# A nanobody against a fungal acyl carrier protein

The site on this acyl carrier protein from Agaricomycetes poses a mixed chemical problem. A helix presents an aromatic ring among charged and polar groups, while an adjoining loop offers aliphatic side chains and exposed backbone. A binder must cover the nonpolar patches without stripping water from polar groups that it cannot pair. All structures and binding outcomes here are computed predictions, with no affinity measurement behind them.

Target sequence: MSLFRFAARTSALSRAAWSVRSVPRAFVPRAGYASSSGLSKDSIQTRIFDVLKGYEKIDPTKVLTPTASFAKDLGLDSLDAVEVVMAVEEEFSIEIPDAEADAIQSVDQAVDYIAKTPEAH

Starting nanobody: EVQLVESGGGLVQAGGSLRLSCVASGIISDDHQLAWYRQPPGNERDWVATILGDDTAYADSVKGRFTVSRDNAKNTLYLQMNSLEPEDTATYYCWDYDRNIWGQGTLVTVSS

In silico complex, binder last:
């Protein structure tokens, strides 16, 4: 894991991750009908939407869809995408290898990665 | 407690049309993100369409055939479905992202 992603995680994303606009997250169910991670794709998607809605560069007037591209649909640059992927790592309590993190460029790609990751919770 | 209630499902022939409604028991407004999903028999729920204010988006499989709209005065979300195909057979659900609530669903069956 690069030192840059670690440093960015502690300074910028912790404030964005605490946005109060989203539904309270005191407990996230891990339903038994889910993927290899034990989480349903619906719950994974909702939590990724919450991460994105808490990111201040996301335009709150635009729809947030399951297939949204970080660059094309959400207007995020490569640094923003790194910060978003790091926030996803924190939300699901996982570490994503740099090569796989670089390949995640849309909401559905992030959902699919989390769904295949057994340690995600 | 806010509830969502879908209606308008039924049996229709391929090529036909249906209009689904989703009535909210609470106020919906332009800053609420509302969506339609569908669950084909024996499969996971799939995204269909989303609306936030005047902005809309559609799954590729329904673009050009389905139209999502809202009437805030009636607290109602609509899905106009045209040129229906047997693959559109599913239980259709509405979802209020901001309240994180789902309706109970309305069954649409498209026969060939």
């Amino acid at each position: 894991m690069s030192l840059f992603r670690f440093a960015a995680r502690t300074s910028a994303l912790s404030r964005a991750a605490w946005s109060v606009r989203s539904v309270p997250r005191a407990f996230v169910p891990r339903a038994g009908y889910a993927s290899s991670s034990g989480l349903s794709k619906d719950s994974i998607q909702t939590r990724i939407f919450d991460v994105l809605k808490g990111y201040e560069k996301i335009d709150p007037t635009k729809v947030l869809t399951p297939t949204a591209s970080f660059a094309k649909d959400l207007g995020l640059d490569s640094l923003d995408a790194v910060e978003v992927v790091m926030a996803v790592e924190e939300e699901f309590s996982i570490e994503i290898p740099d090569a796989e993190a670089d390949a995640i460029q849309s909401v559905d790609q992030a959902v699919d990665y989390i769904a295949k990751t057994p340690e995600a919770h | 407690e806010v509830q969502l209630v879908e209606s308008g499902g039924g049996l229709v022939q391929a090529g036909g049309s249906l209009r689904l409604s989703c009535v909210a028991s609470g106020i919906i407004s332009d800053d609420h993100q509302l969506a339609w999903y569908r669950q084909p028999p024996g499969n996971e729920r799939d995204w269909v369409a989303t609306i936030l204010g005047d902005d809309t988006a559609y799954a590729d499989s329904v673009k050009g055939r389905f139209t999502v709209s809202r009437d805030n005065a009636k607290n109602t979300l609509y899905l106009q479905m045209n040129s229906l195909e047997p693959e559109d057979t599913a239980t259709y659900y509405c979802w209020d992202y901001d309240r994180n609530i789902w309706g109970q669903g309305t069954l649409v069956t498209v026969s060939s």

Residues are numbered sequentially along each chain, without an antibody numbering scheme. At the start, the binder's Gln33 (CDR1), Trp47 (framework) and Thr50, Leu52 and Asp55 (CDR2) line the target loop from Thr61 to Pro66. Its Tyr37 (framework), Trp95 and Tyr97 (CDR3) meet the helix at target Gln45, Phe49, Asp50 and Lys53.

Each step alters the binder and is compared with the parent sequence, meaning the best design up to that point.

## The edges of CDR2 and CDR3

Step 1 puts isoleucine in place of Thr56 in CDR2 and is predicted to boost binding. Both side chains only graze target Val63, so the contacts do not explain the gain. Isoleucine keeps threonine's branched shape without the hydroxyl, which may suit a position near a nonpolar residue. Ile56 joins the parent sequence.

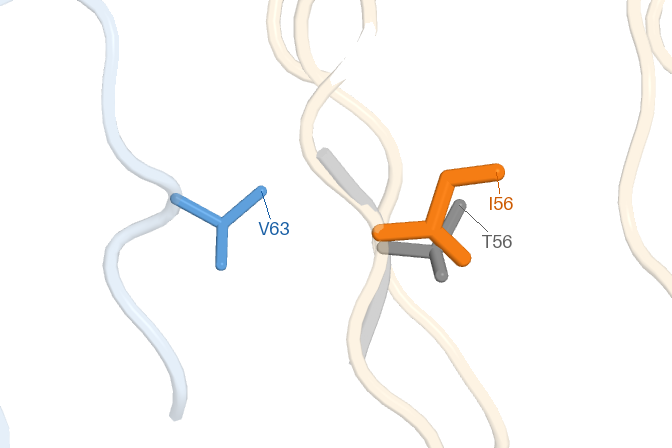
Isoleucine in place of Thr56 near target Val63, with the old side chain gray, the new one orange and the target blue. Only one of the repeated predictions is pictured each time, with dashes for its possible hydrogen bonds; the text goes by what most predictions agree on, which may be fewer bonds.

Step 2 introduces lysine in place of Asp98 and aspartate in place of Asn100, a CDR3 pair that is predicted to boost binding. Position 98 has no stable target contact in either form, and position 100 still just brushes target Thr46. Rearranging the loop's charges may help, but the contacts offer no explanation and neither substitution can be credited alone. Both are carried forward.

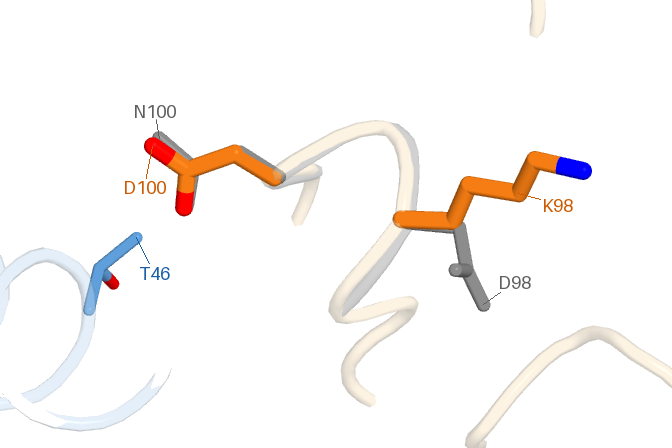
Lysine in place of Asp98 and aspartate in place of Asn100 near target Thr46, with the old binder overlaid on the new pose.

In step 3, glycine in place of Asp100 is predicted to diminish binding sharply. The light touch on target Thr46 disappears, though that seems too little to account for the drop. Glycine also removes a charge and frees the backbone, perhaps leaving CDR3 less well organized. Asp100 stays.

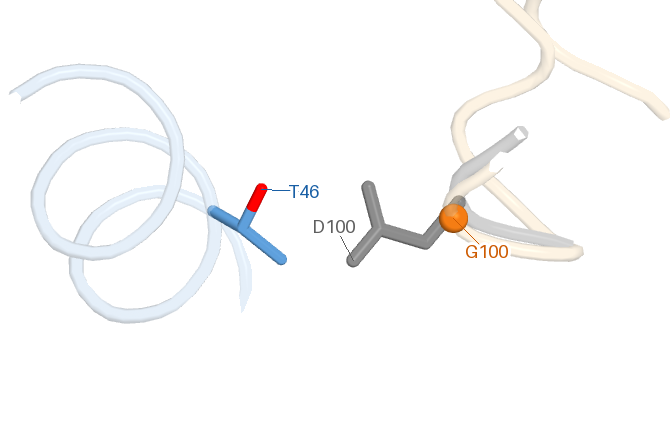
Glycine in place of Asp100, shown with target Thr46.

## CDR1 and CDR2

Step 4, asparagine in place of His32 in CDR1, leaves predicted binding about the same. Neither residue makes a lasting contact with the target, consistent with a position that can exchange one polar group for another. The parent sequence keeps His32.

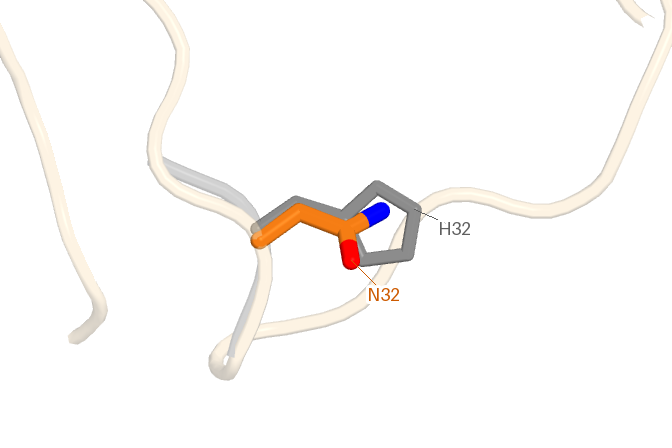
Asparagine in place of His32, with no target residue close enough to be drawn.

Step 5 combines valine in place of Thr50 with asparagine in place of Asp55, and is predicted to diminish binding greatly. Val50 rests against target Val63 as threonine does. Asp55 lies against target Lys62 and Val63 and hydrogen bonds to the Val63 backbone, whereas Asn55 gives these up for a bond to the backbone of target Thr61. That shift is a plausible cause, although valine may contribute. The pair is discarded.

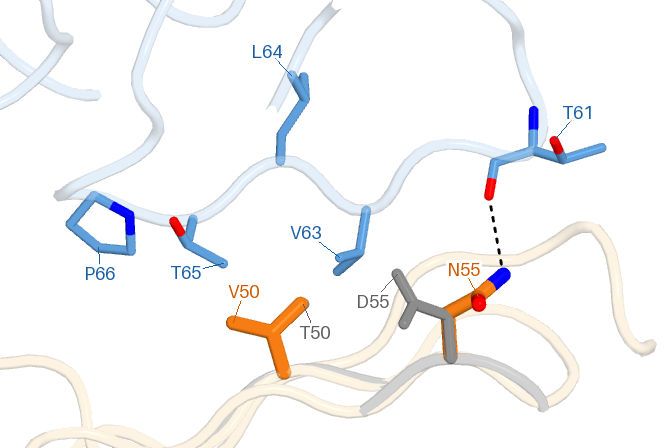
Valine in place of Thr50 and asparagine in place of Asp55 beside target Thr61 and Val63, with the old binder overlaid on the new pose.

## The CDR3 loop

With phenylalanine in place of Arg99, step 6 is predicted to boost binding. Arg99 has no stable contact, and Phe99 only skims target Arg25, but other contacts appear. The backbone of binder Tyr97 hydrogen bonds to Arg25, its side chain packs against target Thr46, and binder Arg45 in the framework hydrogen bonds to target Tyr33. Removing a positive charge may let the target's arginine approach CDR3, making the benefit largely indirect. Phe99 enters the parent sequence.

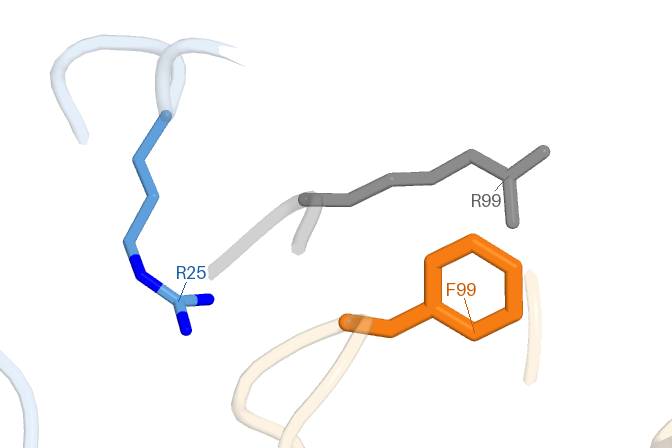
Phenylalanine in place of Arg99, shown with target Arg25.

## CDR2 and the target loop

Step 7 places aspartate in place of Leu52 and serine in place of Asp55, which together are predicted to diminish binding severely. Leu52 spans target Thr61, Lys62 and Val63, while Asp52 reaches only Val63. Ser55 barely meets Val63 and lacks the backbone bond. Farther away, binder Arg45 loses its bond to target Tyr33, as does the Tyr97 backbone to target Arg25. Shorter side chains probably hold the loop less well, and neither is kept.

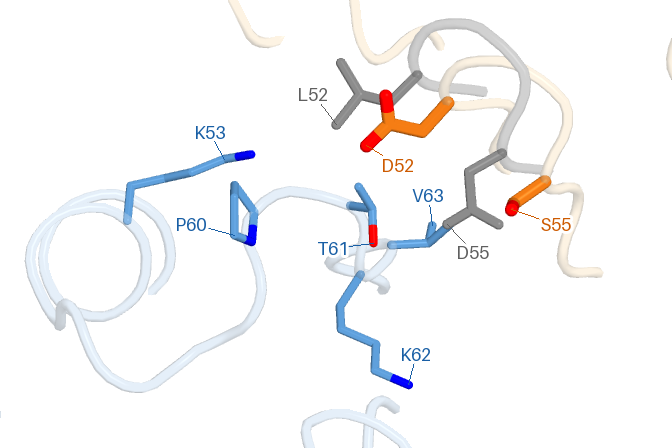
Aspartate in place of Leu52 and serine in place of Asp55, facing target Thr61, Lys62 and Val63.

Alanine in place of Leu52, alone in step 8, is predicted to diminish binding heavily. The complex cannot be modelled with confidence, so new contacts cannot be assigned. A methyl group presumably covers too little of the surface that leucine fills along target Thr61 to Val63. Leu52 remains.

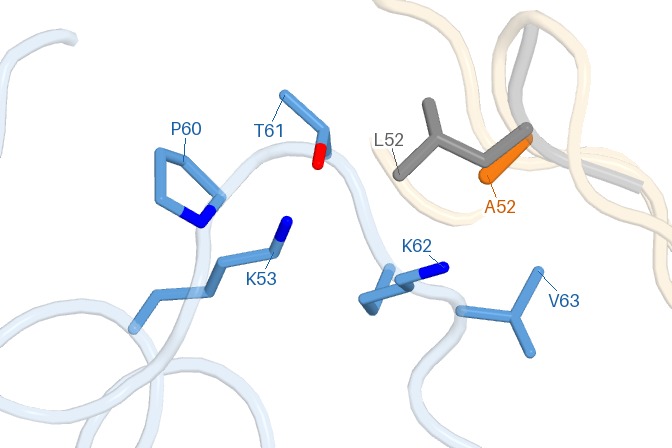
Alanine in place of Leu52 near target Thr61, Lys62 and Val63, with the variant overlaid on the earlier pose.

Step 9 tries glutamate in place of Ile51, and the substitution is predicted to diminish binding greatly. Ile51 hardly touches target Val63, yet the variant has no reliable pose. This position usually points into a nanobody's core, so a charge here may disturb the support beneath CDR2. The parent sequence retains isoleucine.

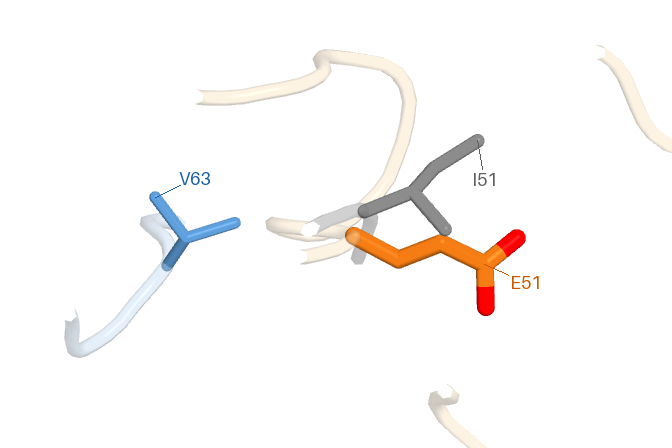
Glutamate in place of Ile51 near target Val63, with the variant overlaid on the earlier pose.

In step 10, proline in place of Leu52 is predicted to diminish binding steeply, and the binder's placement is uncertain. Proline is nonpolar, but its ring curls back onto the backbone. It probably lacks leucine's reach across target Thr61 to Val63 and may also distort CDR2. It is not adopted.

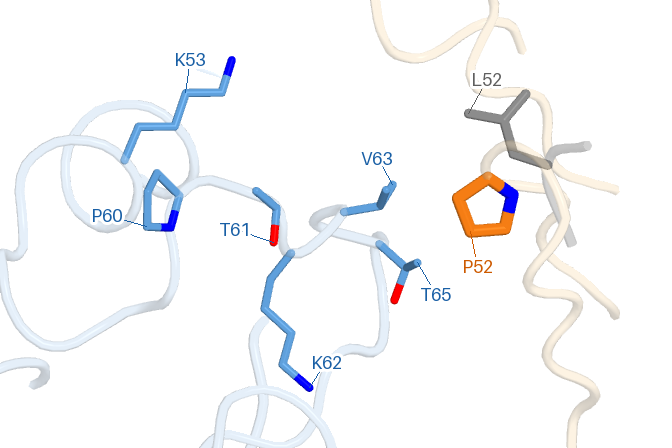
Proline in place of Leu52, shown with target Pro60 to Val63.

Step 11 pairs threonine in place of Leu52 with asparagine in place of Asp55 and is predicted to diminish binding drastically. No dependable arrangement of the complex emerges. Threonine is shorter and more polar than leucine, and asparagine lacks aspartate's charge, so either could loosen the hold on target Lys62 and Val63. Both are set aside.

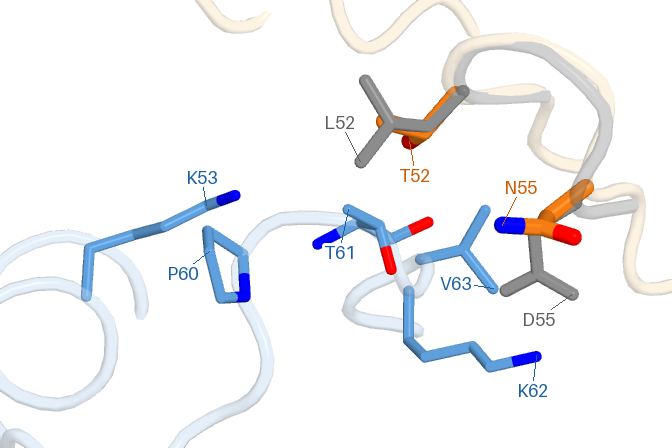
Threonine in place of Leu52 and asparagine in place of Asp55 near target Thr61 to Val63, with the variant overlaid on the earlier pose.

Step 12 returns to valine in place of Thr50 and asparagine in place of Asp55, now with Phe99 present, and is predicted to diminish binding by a wide margin. Both new residues lie against target Val63, but Asn55 has neither the backbone bond nor the contact with target Lys62. Binder Leu52 also leaves Lys62, while binder Tyr37 loses its packing on target Pro66 and binder Arg45 its bond to target Tyr33. Similar shapes thus seem insufficient to preserve the fit, and the pair is dropped.

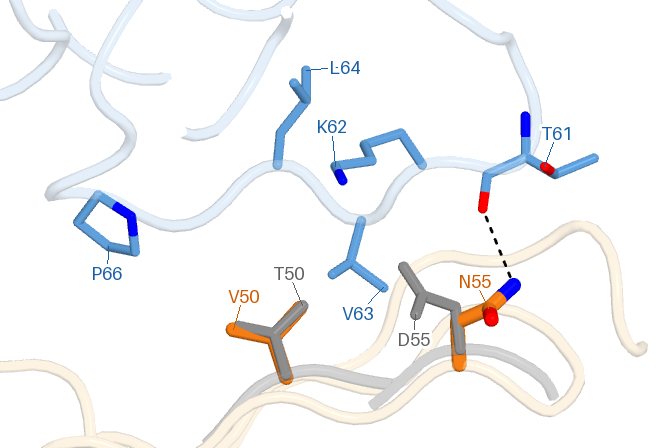
Valine in place of Thr50 and asparagine in place of Asp55, shown with target Lys62, Val63 and Pro66.

Leucine in place of Gln33 and tryptophan in place of Leu52, made together in step 13, are predicted to diminish binding substantially. The variant yields no trustworthy pose. Gln33 packs against target Leu64 and hydrogen bonds to its backbone, a bond that a leucine side chain cannot make, and tryptophan may be too bulky at position 52. These effects cannot be separated, and neither substitution is retained.

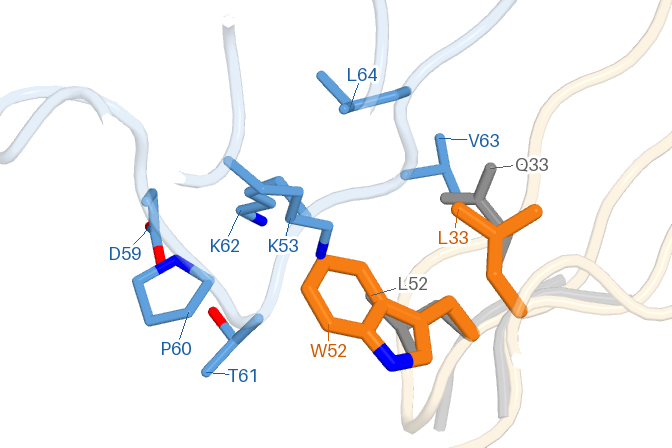
Leucine in place of Gln33 and tryptophan in place of Leu52 near target Thr61 to Leu64, with the variant overlaid on the earlier pose.

For step 14, tryptophan in place of Thr50 is predicted to diminish binding dramatically. Threonine sits against target Val63, while the tryptophan variant cannot be placed confidently. The large indole probably crowds a space suited to a compact side chain. Thr50 stays.

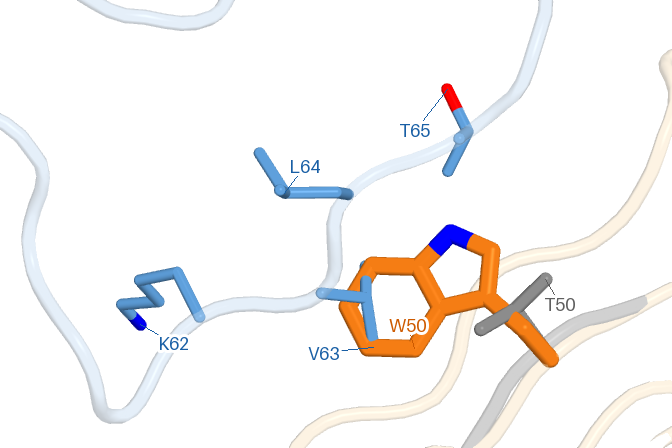
Tryptophan in place of Thr50 near target Lys62 to Thr65, with the variant overlaid on the earlier pose.

## The helix face and its neighboring loop

Step 15 brings asparagine in place of Tyr97 and tyrosine in place of Phe99, and is predicted to diminish binding strongly. Tyr97 packs against target Arg25, Thr46, Phe49 and Lys53, and hydrogen bonds to Arg25 and to Asp50, including the latter's backbone. Asn97 offers only a hydrogen bond to Lys53. Tyr99 makes no stable contact, and binder Arg45 loses its bond to target Tyr33. Losing the ring at position 97 is the likelier cause, though it is not tested alone. The parent sequence stands.

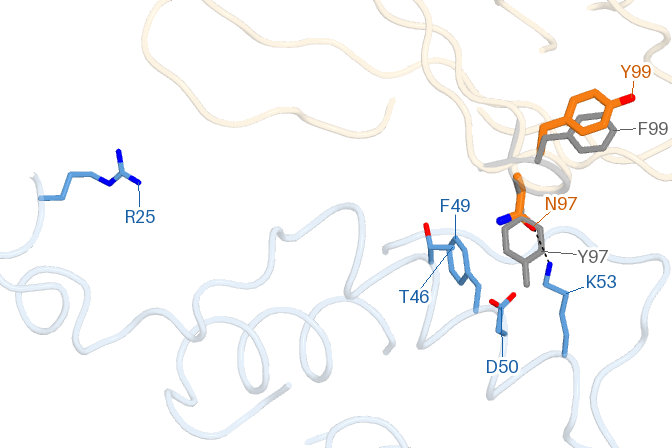
Asparagine in place of Tyr97 and tyrosine in place of Phe99, with target Arg25, Thr46, Phe49, Asp50 and Lys53.

In step 16, asparagine in place of Leu52 is predicted to diminish binding greatly. Asn52 hydrogen bonds to the backbone of target Pro60 and Lys62 and still meets Lys62 and Val63, but no longer covers Thr61. Elsewhere, binder Glu44 loses its salt bridge to target Lys41, binder Arg45 its bond to target Tyr33, and binder Tyr97 its packing on target Thr46. The new polar bonds apparently cannot replace leucine's nonpolar fit, so Leu52 is kept.

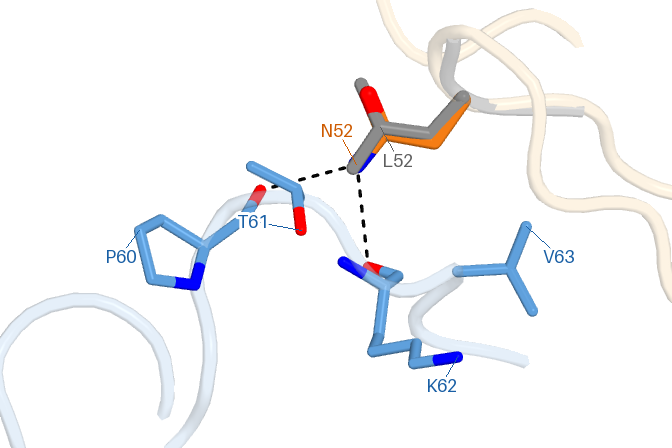
Asparagine in place of Leu52 beside target Pro60 to Val63, with the old binder overlaid on the new pose.

Step 17, with asparagine in place of Phe99 and tyrosine in place of Asp100, is predicted to diminish binding severely. Asp100 only brushes target Arg25, Arg30 and Thr46, whereas Tyr100 packs on Thr46 and hydrogen bonds to target Asp50. However, Asn99 has no lasting contact, and the bonds from binder Arg45 to target Tyr33 and from the Tyr97 backbone to Arg25 vanish. Giving up the ring at 99, or the negative charge near the arginines, may outweigh the local gain. Neither substitution is carried forward.

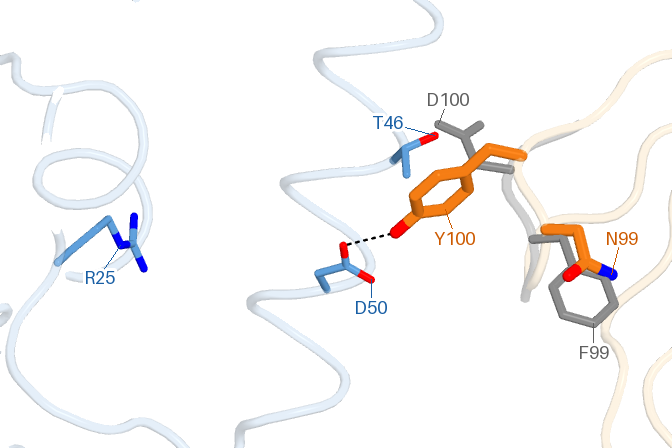
Asparagine in place of Phe99 and tyrosine in place of Asp100, with target Arg25, Thr46 and Asp50.

Step 18 combines asparagine in place of Asp55 with proline in place of Ala57, and is predicted to diminish binding sharply. Pro57 packs against target Val63 and Thr65, which alanine only grazes, but Asn55 loses the Val63 backbone bond and the contact with target Lys62. Binder Tyr37 comes off target Pro66, and the bonds from binder Arg45 to target Tyr33 and from the Tyr97 backbone to target Arg25 are lost. The missing carboxylate or a stiffened backbone could be responsible. The parent sequence is unchanged.

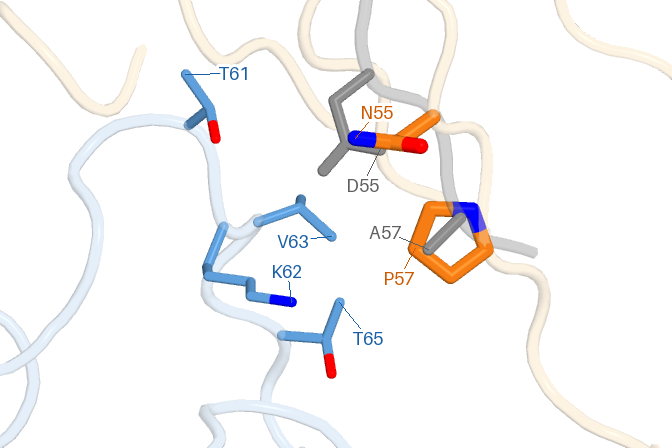
Asparagine in place of Asp55 and proline in place of Ala57, with target Lys62, Val63 and Thr65.

## The whole interface

The best design is the one from step 6, carrying Ile56, Lys98, Phe99 and Asp100. Together these are predicted to boost binding greatly over the start, and the interface is modelled with confidence.

Final nanobody: EVQLVESGGGLVQAGGSLRLSCVASGIISDDHQLAWYRQPPGNERDWVATILGDDIAYADSVKGRFTVSRDNAKNTLYLQMNSLEPEDTATYYCWDYKFDIWGQGTLVTVSS

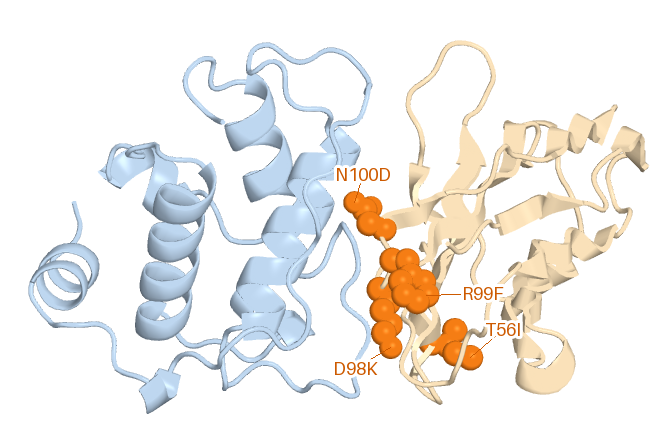
The final complex, with the target pale blue, the binder pale orange and the side chains that differ from the start as orange spheres.

Along the target loop, the predictions favor a medium-sized aliphatic side chain at binder position 52, with leucine outdoing alanine, proline and asparagine in single substitutions. They also favor a compact Thr50 against target Val63, nonpolar Ile51 and Ile56, and Asp55 bonding to the Val63 backbone. Every variant lacking Asp55 fares much worse, although each carries another substitution. Binder Gln33 pairs with the backbone of target Leu64, and Trp47, which is never varied, covers target Thr65 and Pro66.

On the helix, the modelled interface rests on aromatics: binder Trp95 against target Phe49, and Tyr97 combining broad packing with hydrogen bonds. Near target Arg25, which also bonds to the backbone of binder Lys98, the predictions prefer phenylalanine to arginine at 99 and aspartate to glycine at 100. Framework residues, also never varied, complete the site, with binder Tyr37 bonding to target Gln45, and binder Glu44 and Arg45 forming salt bridges to target Lys41 and Asp42.

The predictions argue against bulk at binder position 50, charge at 51, a short or polar side chain at 52, and any new local contact that comes at the expense of those across the rest of the site.